A nanobody against a Hyphomicrobiales SH3 domain-containing protein

A loop tyrosine was the landmark of this site on an SH3 domain-containing protein from Hyphomicrobiales. Around it lay acidic residues, arginines, a tryptophan and the threonine-rich end of the chain. All structures and binding outcomes here were predicted by computer, and none was measured.

Target: MRRSVAVLFGLGLGLAATGPARAGCDVRAWSKDRDPAGLNVRAAPGTGAAVVARLPPPRREGEETIAVEVHVVGSRDGWLEIDRAEFSGYDLPAKTVFGGRGWVSGRLIDVSVQDERVRAKPTTAAEVLDAPRERPLGGREILRLDRVLACEGRWFEIEGRFTDDAGAEARATRGWVTGLCGNQVTTCP

Starting nanobody: EVQLVESGGGLVQAGGSLRLSCAASGFIYKITIMTWYRQAPGKEREWVAAISRSRSAKYADSVKGRFTISRDNSKNTVYLQMNSLKPEDTAVYYCNVLVQYEFLSKYNYWGQGTQVTVSS

Co-folded model of the target and the binder:
């Protein structure tokens, strides 16, 4: 039987009364948690849920600072479900530091966004709500993520700010972005 | 204003050498990784070599032993020394730099590319 989890473009989502079930996601990202005790991984969404693991804090390798990388597979209520976390390094093999399932705050996750057009829906056909602008004093705006609210496929729903290079002249933005890249020890193709 | 300026491309006979440069200017934050990519006509862009700020270098298997990446941190410039060039090295070569803006916020910038053509 075809999954009722069809999207209108043929992926197959359900006919549930509340509409199609949200598909999971497949995004590599990293922790931006500054807490030296590390990033809490919780049994469920919410700060009241039990902590089931702590991911290591950022590590120095030479002149570089490298954060733990996470594999995001779902979202709920501004929390992200992960099924794996690793440290990578320029000269060190990747090391798994978490292999179960758990939830991390979307406020504490960051990713490189190669397509900074902010869209109404998680599809490239959706209306562009916001995008980088040329500043009157020169330079272009940089999208900075404040929160990851949700994920779908290879998309994040975010709250963020467009700023100049120094982080000044912030203007708030919210919507869906793609071109997500979790690389810390190499560049994004 | 941030800029990446590539140079050193051109036409060369098989077996020859070229040295590419990419100078990065206007960045007020640390450039952590500098990378060369290439794209041949009709093909996807291919990672070639990368070098960290501490000069740890990595190479694609197809260029290992023939290409050497290096960087001068005082000039924010990355180099690609390409020796023993083959016709299959023909491509547009792109510089890419990874900039860390905040504690861990990272962004990539691309150059415009420089053409390398290796004739038989």
């Amino acid at each position: 039987m075809r999954r009722s989890v069809a999207v209108l473009f043929g992926l197959g989502l359900g006919l549930a009364a509340t509409g199609p079930a949200r598909a999971g996601c497949d995004v590599r990202a990293w922790s931006k948690d500054r807490d030296p005790a590390g990033l809490n991984v919780r049994a469920a969404p919410g700060t009241g849920a039990a902590v089931v693991a702590r991911l290591p804090p950022p590590r120095r390798e030479g002149e570089e600072t490298i954060a733990v990388e996470v594999h995001v597979v779902g979202s709920r209520d501004g929390w992200l479900e992960i099924d794996r976390a690793e440290f990578s390094g320029y000269d060190l093999p990747a090391k798994t530091v978490f292999g179960g399932r758990g939830w991390v705050s979307g406020r504490l996750i960051d990713v490189s966004v190669q397509d900074e057009r902010v869209r109404a829906k998680p599809t490239t056909a959706a209306e562009v709500l916001d995008a980088p602008r040329e500043r009157p004093l020169g330079g272009r705006e940089i999208l900075r993520l404040d929160r990851v609210l949700a994920c779908e496929g290879r998309w994040f729903e975010i709250e963020g700010r467009f700023t100049d290079d120094a982080g000044a002249e912030a203007r708030a933005t919210r919507g869906w972005v793609t071109g997500l890249c979790g690389n810390q020890v190499t560049t994004c193709p | 204003e941030v800029q990446l300026v590539e140079s050193g491309g051109g036409l060369v006979q098989a077996g020859g050498s070229l040295r590419l440069s990419c100078a990065a200017s206007g960045f007020i934050y640390k450039i952590t990784i500098m990378t060369w990519y290439r794209q041949a006509p009709g093909k996807e862009r291919e990672w070639v070599a990368a070098i960290s700020r501490s000069r740890s270098a990595k190479y694609a298997d197809s260029v290992k032993g023939r290409f050497t990446i290096s960087r001068d941190n005082s000039k924010n410039t990355v180099y690609l020394q390409m020796n023993s060039l083959k016709p299959e090295d023909t491509a547009v070569y792109y510089c890419n730099v990874l900039v860390q803006y905040e504690f861990l916020s990272k962004y990539n910038y691309w150059g415009q590319g420089t053409q390398v053509t290796v004739s038989s």

Numbering ran sequentially along each chain. At the outset, the binder's CDR2 gathered around that tyrosine, target Y90, while CDR3 stretched from target W30 and R34 to I142 and the C-terminal tail.

The first design, with S56A, F103L and S105T, was predicted to bind worse than the start. In CDR2, alanine still lay against target Y90 but lacked the hydroxyl that had bonded to D91. In CDR3, L103 kept target R34 and exchanged P58 for T65, while position 105 stayed peripheral. The lost hydrogen bond was one plausible cost.

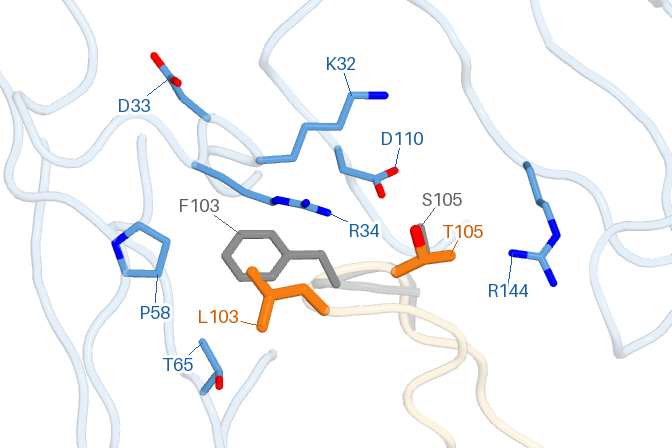
F103L and S105T near target R34, P58, T65 and R144, with old side chains gray, new ones orange and target residues blue. Each close-up shows one of several predicted models, with close polar atoms joined by dashes; the description keeps to bonds found in a majority of the models.

K58G, F103L and N108K together were expected to reduce affinity sharply. No reliable pose emerged. Binder K58 had lain against target Y90 and bonded to its backbone, and N108 had done likewise at C188. Stripping one side chain and lengthening the other may have disturbed both patches.

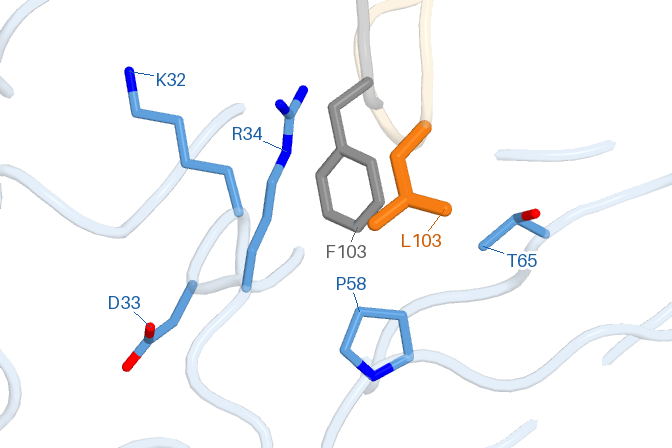
F103L beside target R34, P58 and T65.

T32N with Y107F was predicted to be neutral, so the start remained the working design. In CDR1, N32 only grazed target E64. In CDR3, phenylalanine preserved the packing on target I142 but lost the hydrogen bond to the L143 backbone, suggesting that the hydroxyl was dispensable.

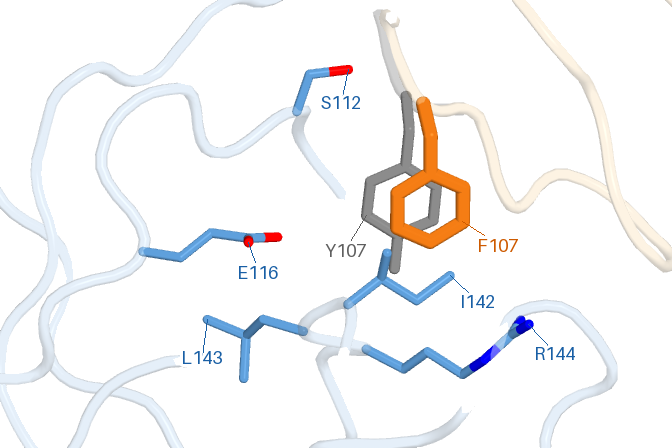
Y107F among target E116, I142 and L143.

Y29W with L104K gave a much poorer predicted binder. Its placement was uncertain. Binder Y29 had touched target A166, while L104 had rested on T65 and A67, its backbone bonded to W30. A charged lysine may have suited that leucine's niche badly, though the bulkier tryptophan could also have contributed.

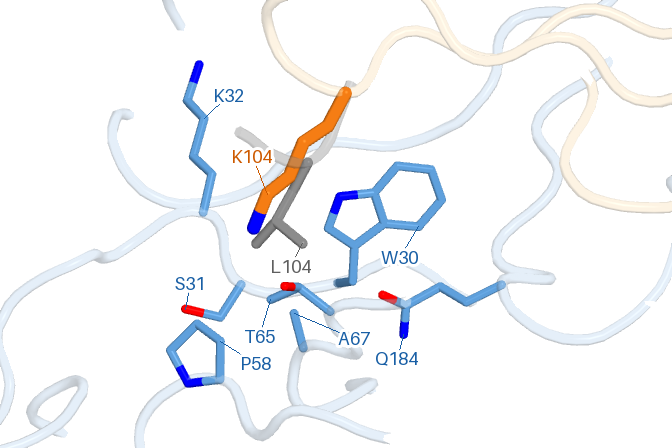
L104K near target W30, T65 and A67.

The design carrying I28F, K58R and Y101D was predicted to bind worse. Binder F28 found new contacts with target D165 and A166, and R58 reproduced the lysine's hold on Y90. Binder D101 formed a salt bridge with target R144 but gave up the tyrosine's packing on I142 and D165, perhaps an unfavorable trade.

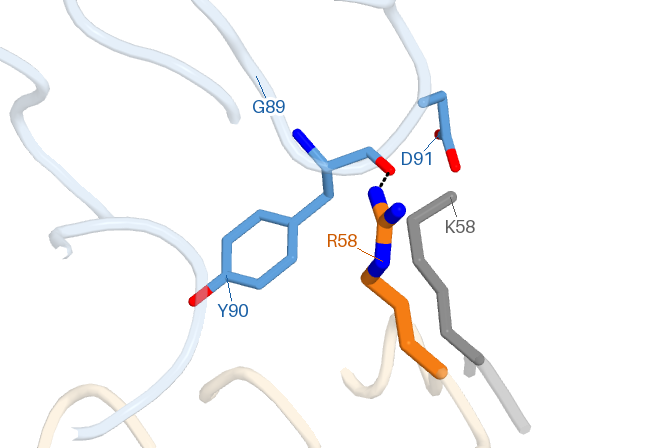
K58R beside target Y90 and D91.

T32N combined with L98T was predicted to be deleterious. Binder N32 now hydrogen-bonded to target E64, while the shorter T98 in CDR3 lost the leucine's glancing contacts with Q184 and T186. Binder K30 and R53 also lost contacts with target E63. Since T32N had appeared in a neutral design, L98T was the likelier cause.

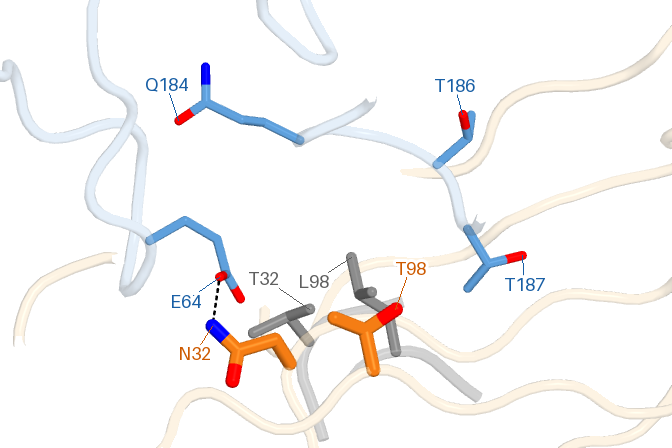
L98T and T32N with target E64, Q184, T186 and T187.

Y29F with Y107K was expected to reduce affinity greatly. The complex could not be modelled with confidence. Y29F removed only a hydroxyl near target A166, whereas Y107K replaced the ring on target I142 with a flexible cation. Given the earlier tolerance of phenylalanine, losing that ring seemed the more probable problem.

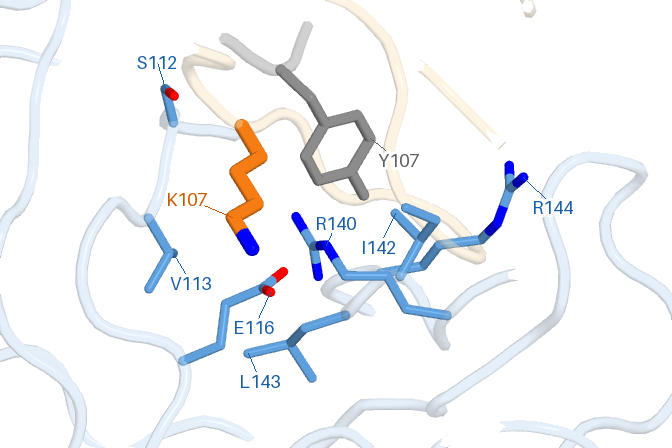
Y107K, overlaid on the earlier design's pose, near target E116, I142, L143 and R144.

R53K with L104G was predicted to bind far worse. No dependable pose was found here either. Lysine retained the charge with which binder R53 had paired with target E63, but glycine left nothing to pack on T65 and A67 and may have loosened CDR3.

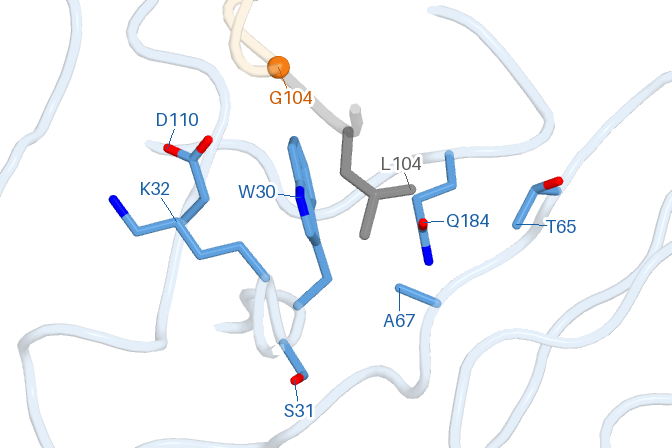
L104G near target W30, T65 and A67.

I28T with L104D was predicted to be strongly deleterious. The binding mode was again unresolved. Binder I28 had made no lasting contact, which pointed toward the aspartate. Lysine, glycine and aspartate at 104 had each accompanied a large predicted loss, consistent with a need for hydrophobic bulk, although none was tested alone.

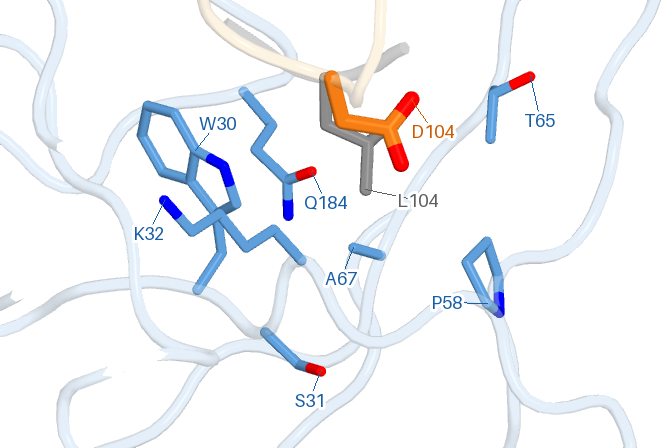
L104D near target W30, T65 and A67.

S105D with K106R gave a better predicted binder and became the working design. Binder D105 formed a salt bridge with target R144, despite sitting near the like-charged D110. Binder R106 kept the lysine's packing on target W30, added Q184, and bonded to the backbones of T65 and Q184, as a guanidinium's multiple donors allow. The nanobody's N-terminus also reached target G139 and D165.

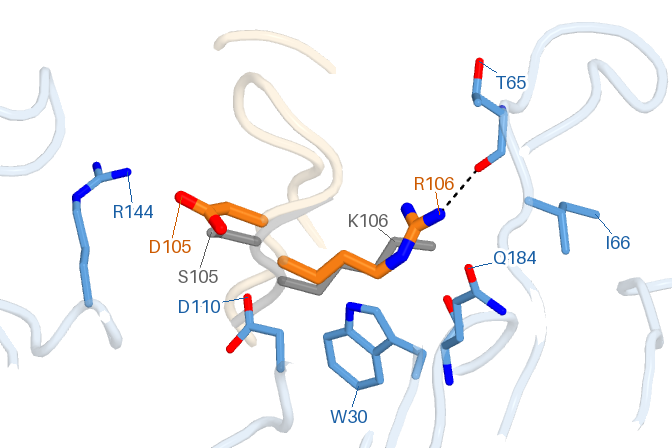
K106R and S105D with target W30, T65, D110, R144 and Q184.

Adding R55L and F103E was expected to enhance affinity, and both were carried forward. Position 55 in CDR2 made no steady contact with either side chain. Binder F103 had leaned on target R34, whereas the glutamate paired with R60 and packed on T65. An acid probably suited these basic surroundings, though R55L was not tested separately.

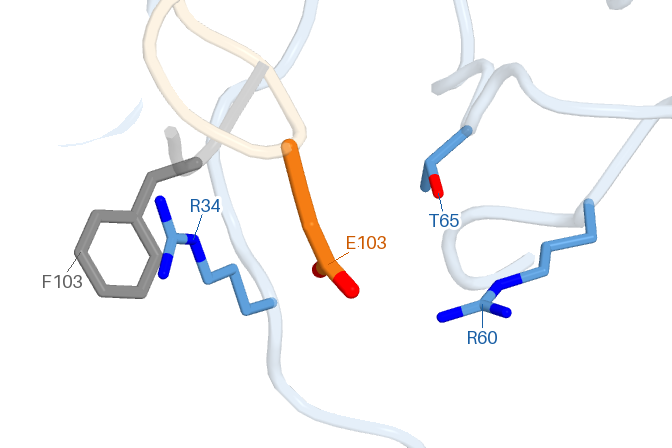
F103E near target R34, R60 and T65, with the old binder overlaid on the new pose.

T32I with A57P was a poorer predicted binder than this working design. Binder I32 packed on target E64 as threonine had, and position 57 still only brushed Y90. The contacts did not explain the drop, although proline may have strained the CDR2 backbone.

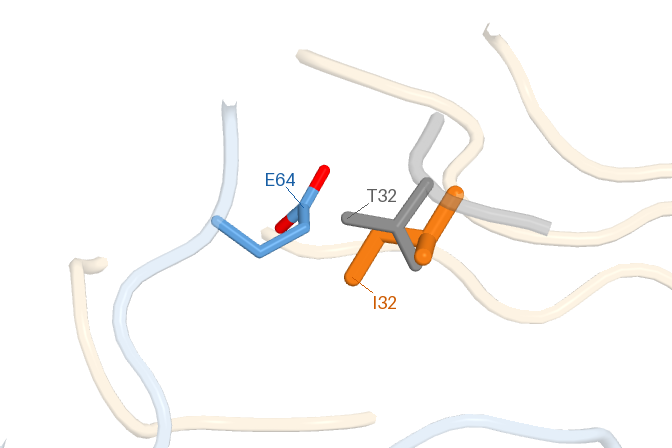
T32I against target E64.

I33T with S52F was predicted to bind much worse. Binder I33 had spanned target Y90, T186 and T187. Threonine kept T187 and bonded to the V185 backbone but let go of Y90. Binder F52 still touched that tyrosine, so either a polar residue at 33 or crowding at 52 could have spoiled the fit.

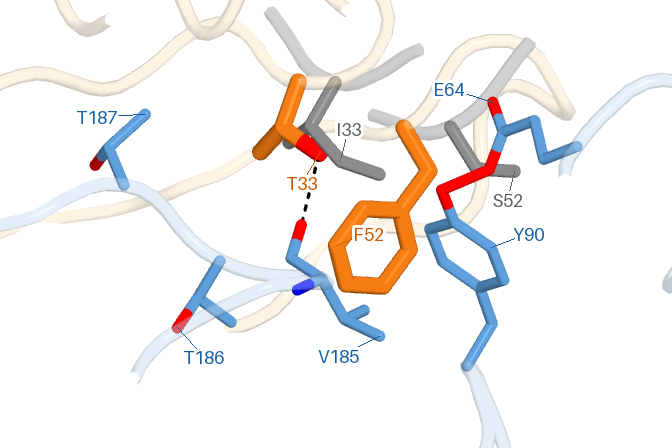
I33T and S52F with target Y90, V185, T186 and T187.

N96H with N108S was expected to reduce affinity substantially. The prediction settled on no trustworthy pose. Both CDR3 asparagines had packed on target T187, and N108 had bonded to the C188 backbone. Histidine may have been too large for this spot, or serine too short.

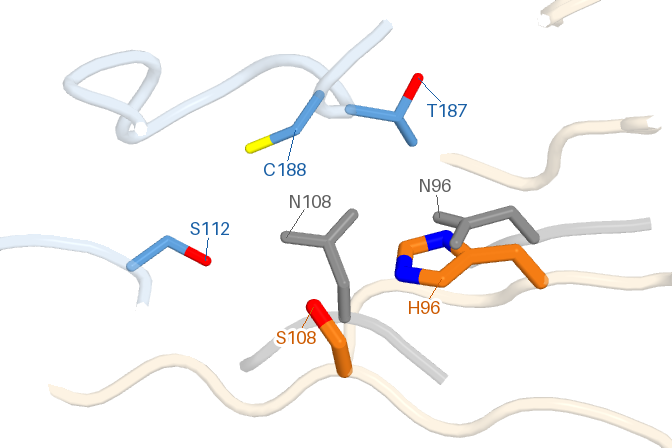
N108S and N96H near target T187 and C188.

T32I, I33V and Y101H together were predicted to be beneficial and were kept. Binder I32 stayed on target E64, V33 held Y90 while releasing T186 and T187, and H101 kept D165 but left R144. Binder K30 and R53 both gained salt bridges to target E64, so the smaller side chains may have let the loops settle differently. T32I had also appeared in a poorer design, and no single edit could be credited.

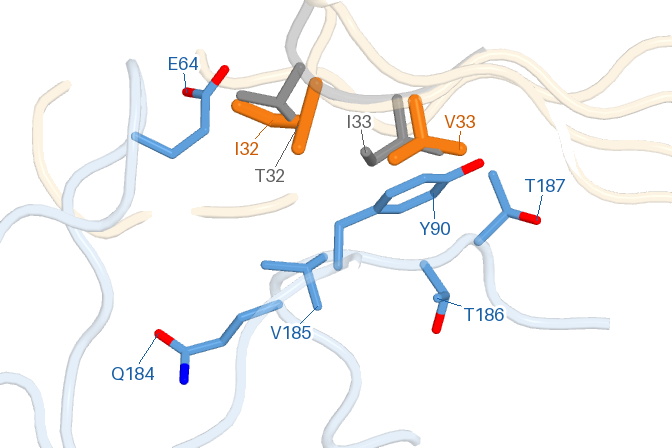
I33V and T32I with target E64, Y90, T186 and T187.

This was the best design overall, a far better predicted binder than the start, with a confidently modelled interface. It carried T32I, I33V, R55L, Y101H, F103E, S105D and K106R.

Final nanobody: EVQLVESGGGLVQAGGSLRLSCAASGFIYKIIVMTWYRQAPGKEREWVAAISRSLSAKYADSVKGRFTISRDNSKNTVYLQMNSLKPEDTAVYYCNVLVQHEELDRYNYWGQGTQVTVSS

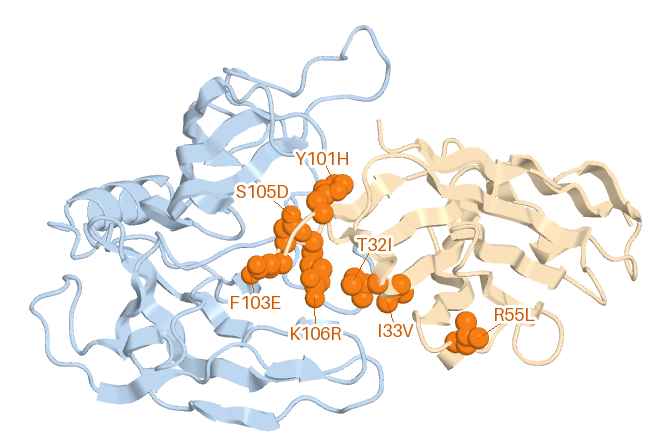
The final complex, with the target pale blue, the binder pale orange and side chains that differ from the start as orange spheres.

The predictions favored a binder that surrounded target Y90 with a nonpolar residue at 33, serines at 52 and 56, and a long basic side chain at 58. Binder T35, Y37, N96, L98, N108 and W110 held the target's tail. Charges were best matched locally, with binder K30 and R53 facing target E63 and E64, an acid at 103 facing R34 (its partner in the final model) or R60, and another at 105 facing R144. In CDR3, the preferred set also included histidine at 101 against target D165, leucine at 104, arginine at 106 against W30 and Q184, and an aromatic ring at 107 on I142. With the caveat that edits always came in groups, the predictions argued against charge or glycine at 104, lysine at 107, replacing the asparagines at 96 and 108, and adding bulk or polarity to the residues packed on target Y90.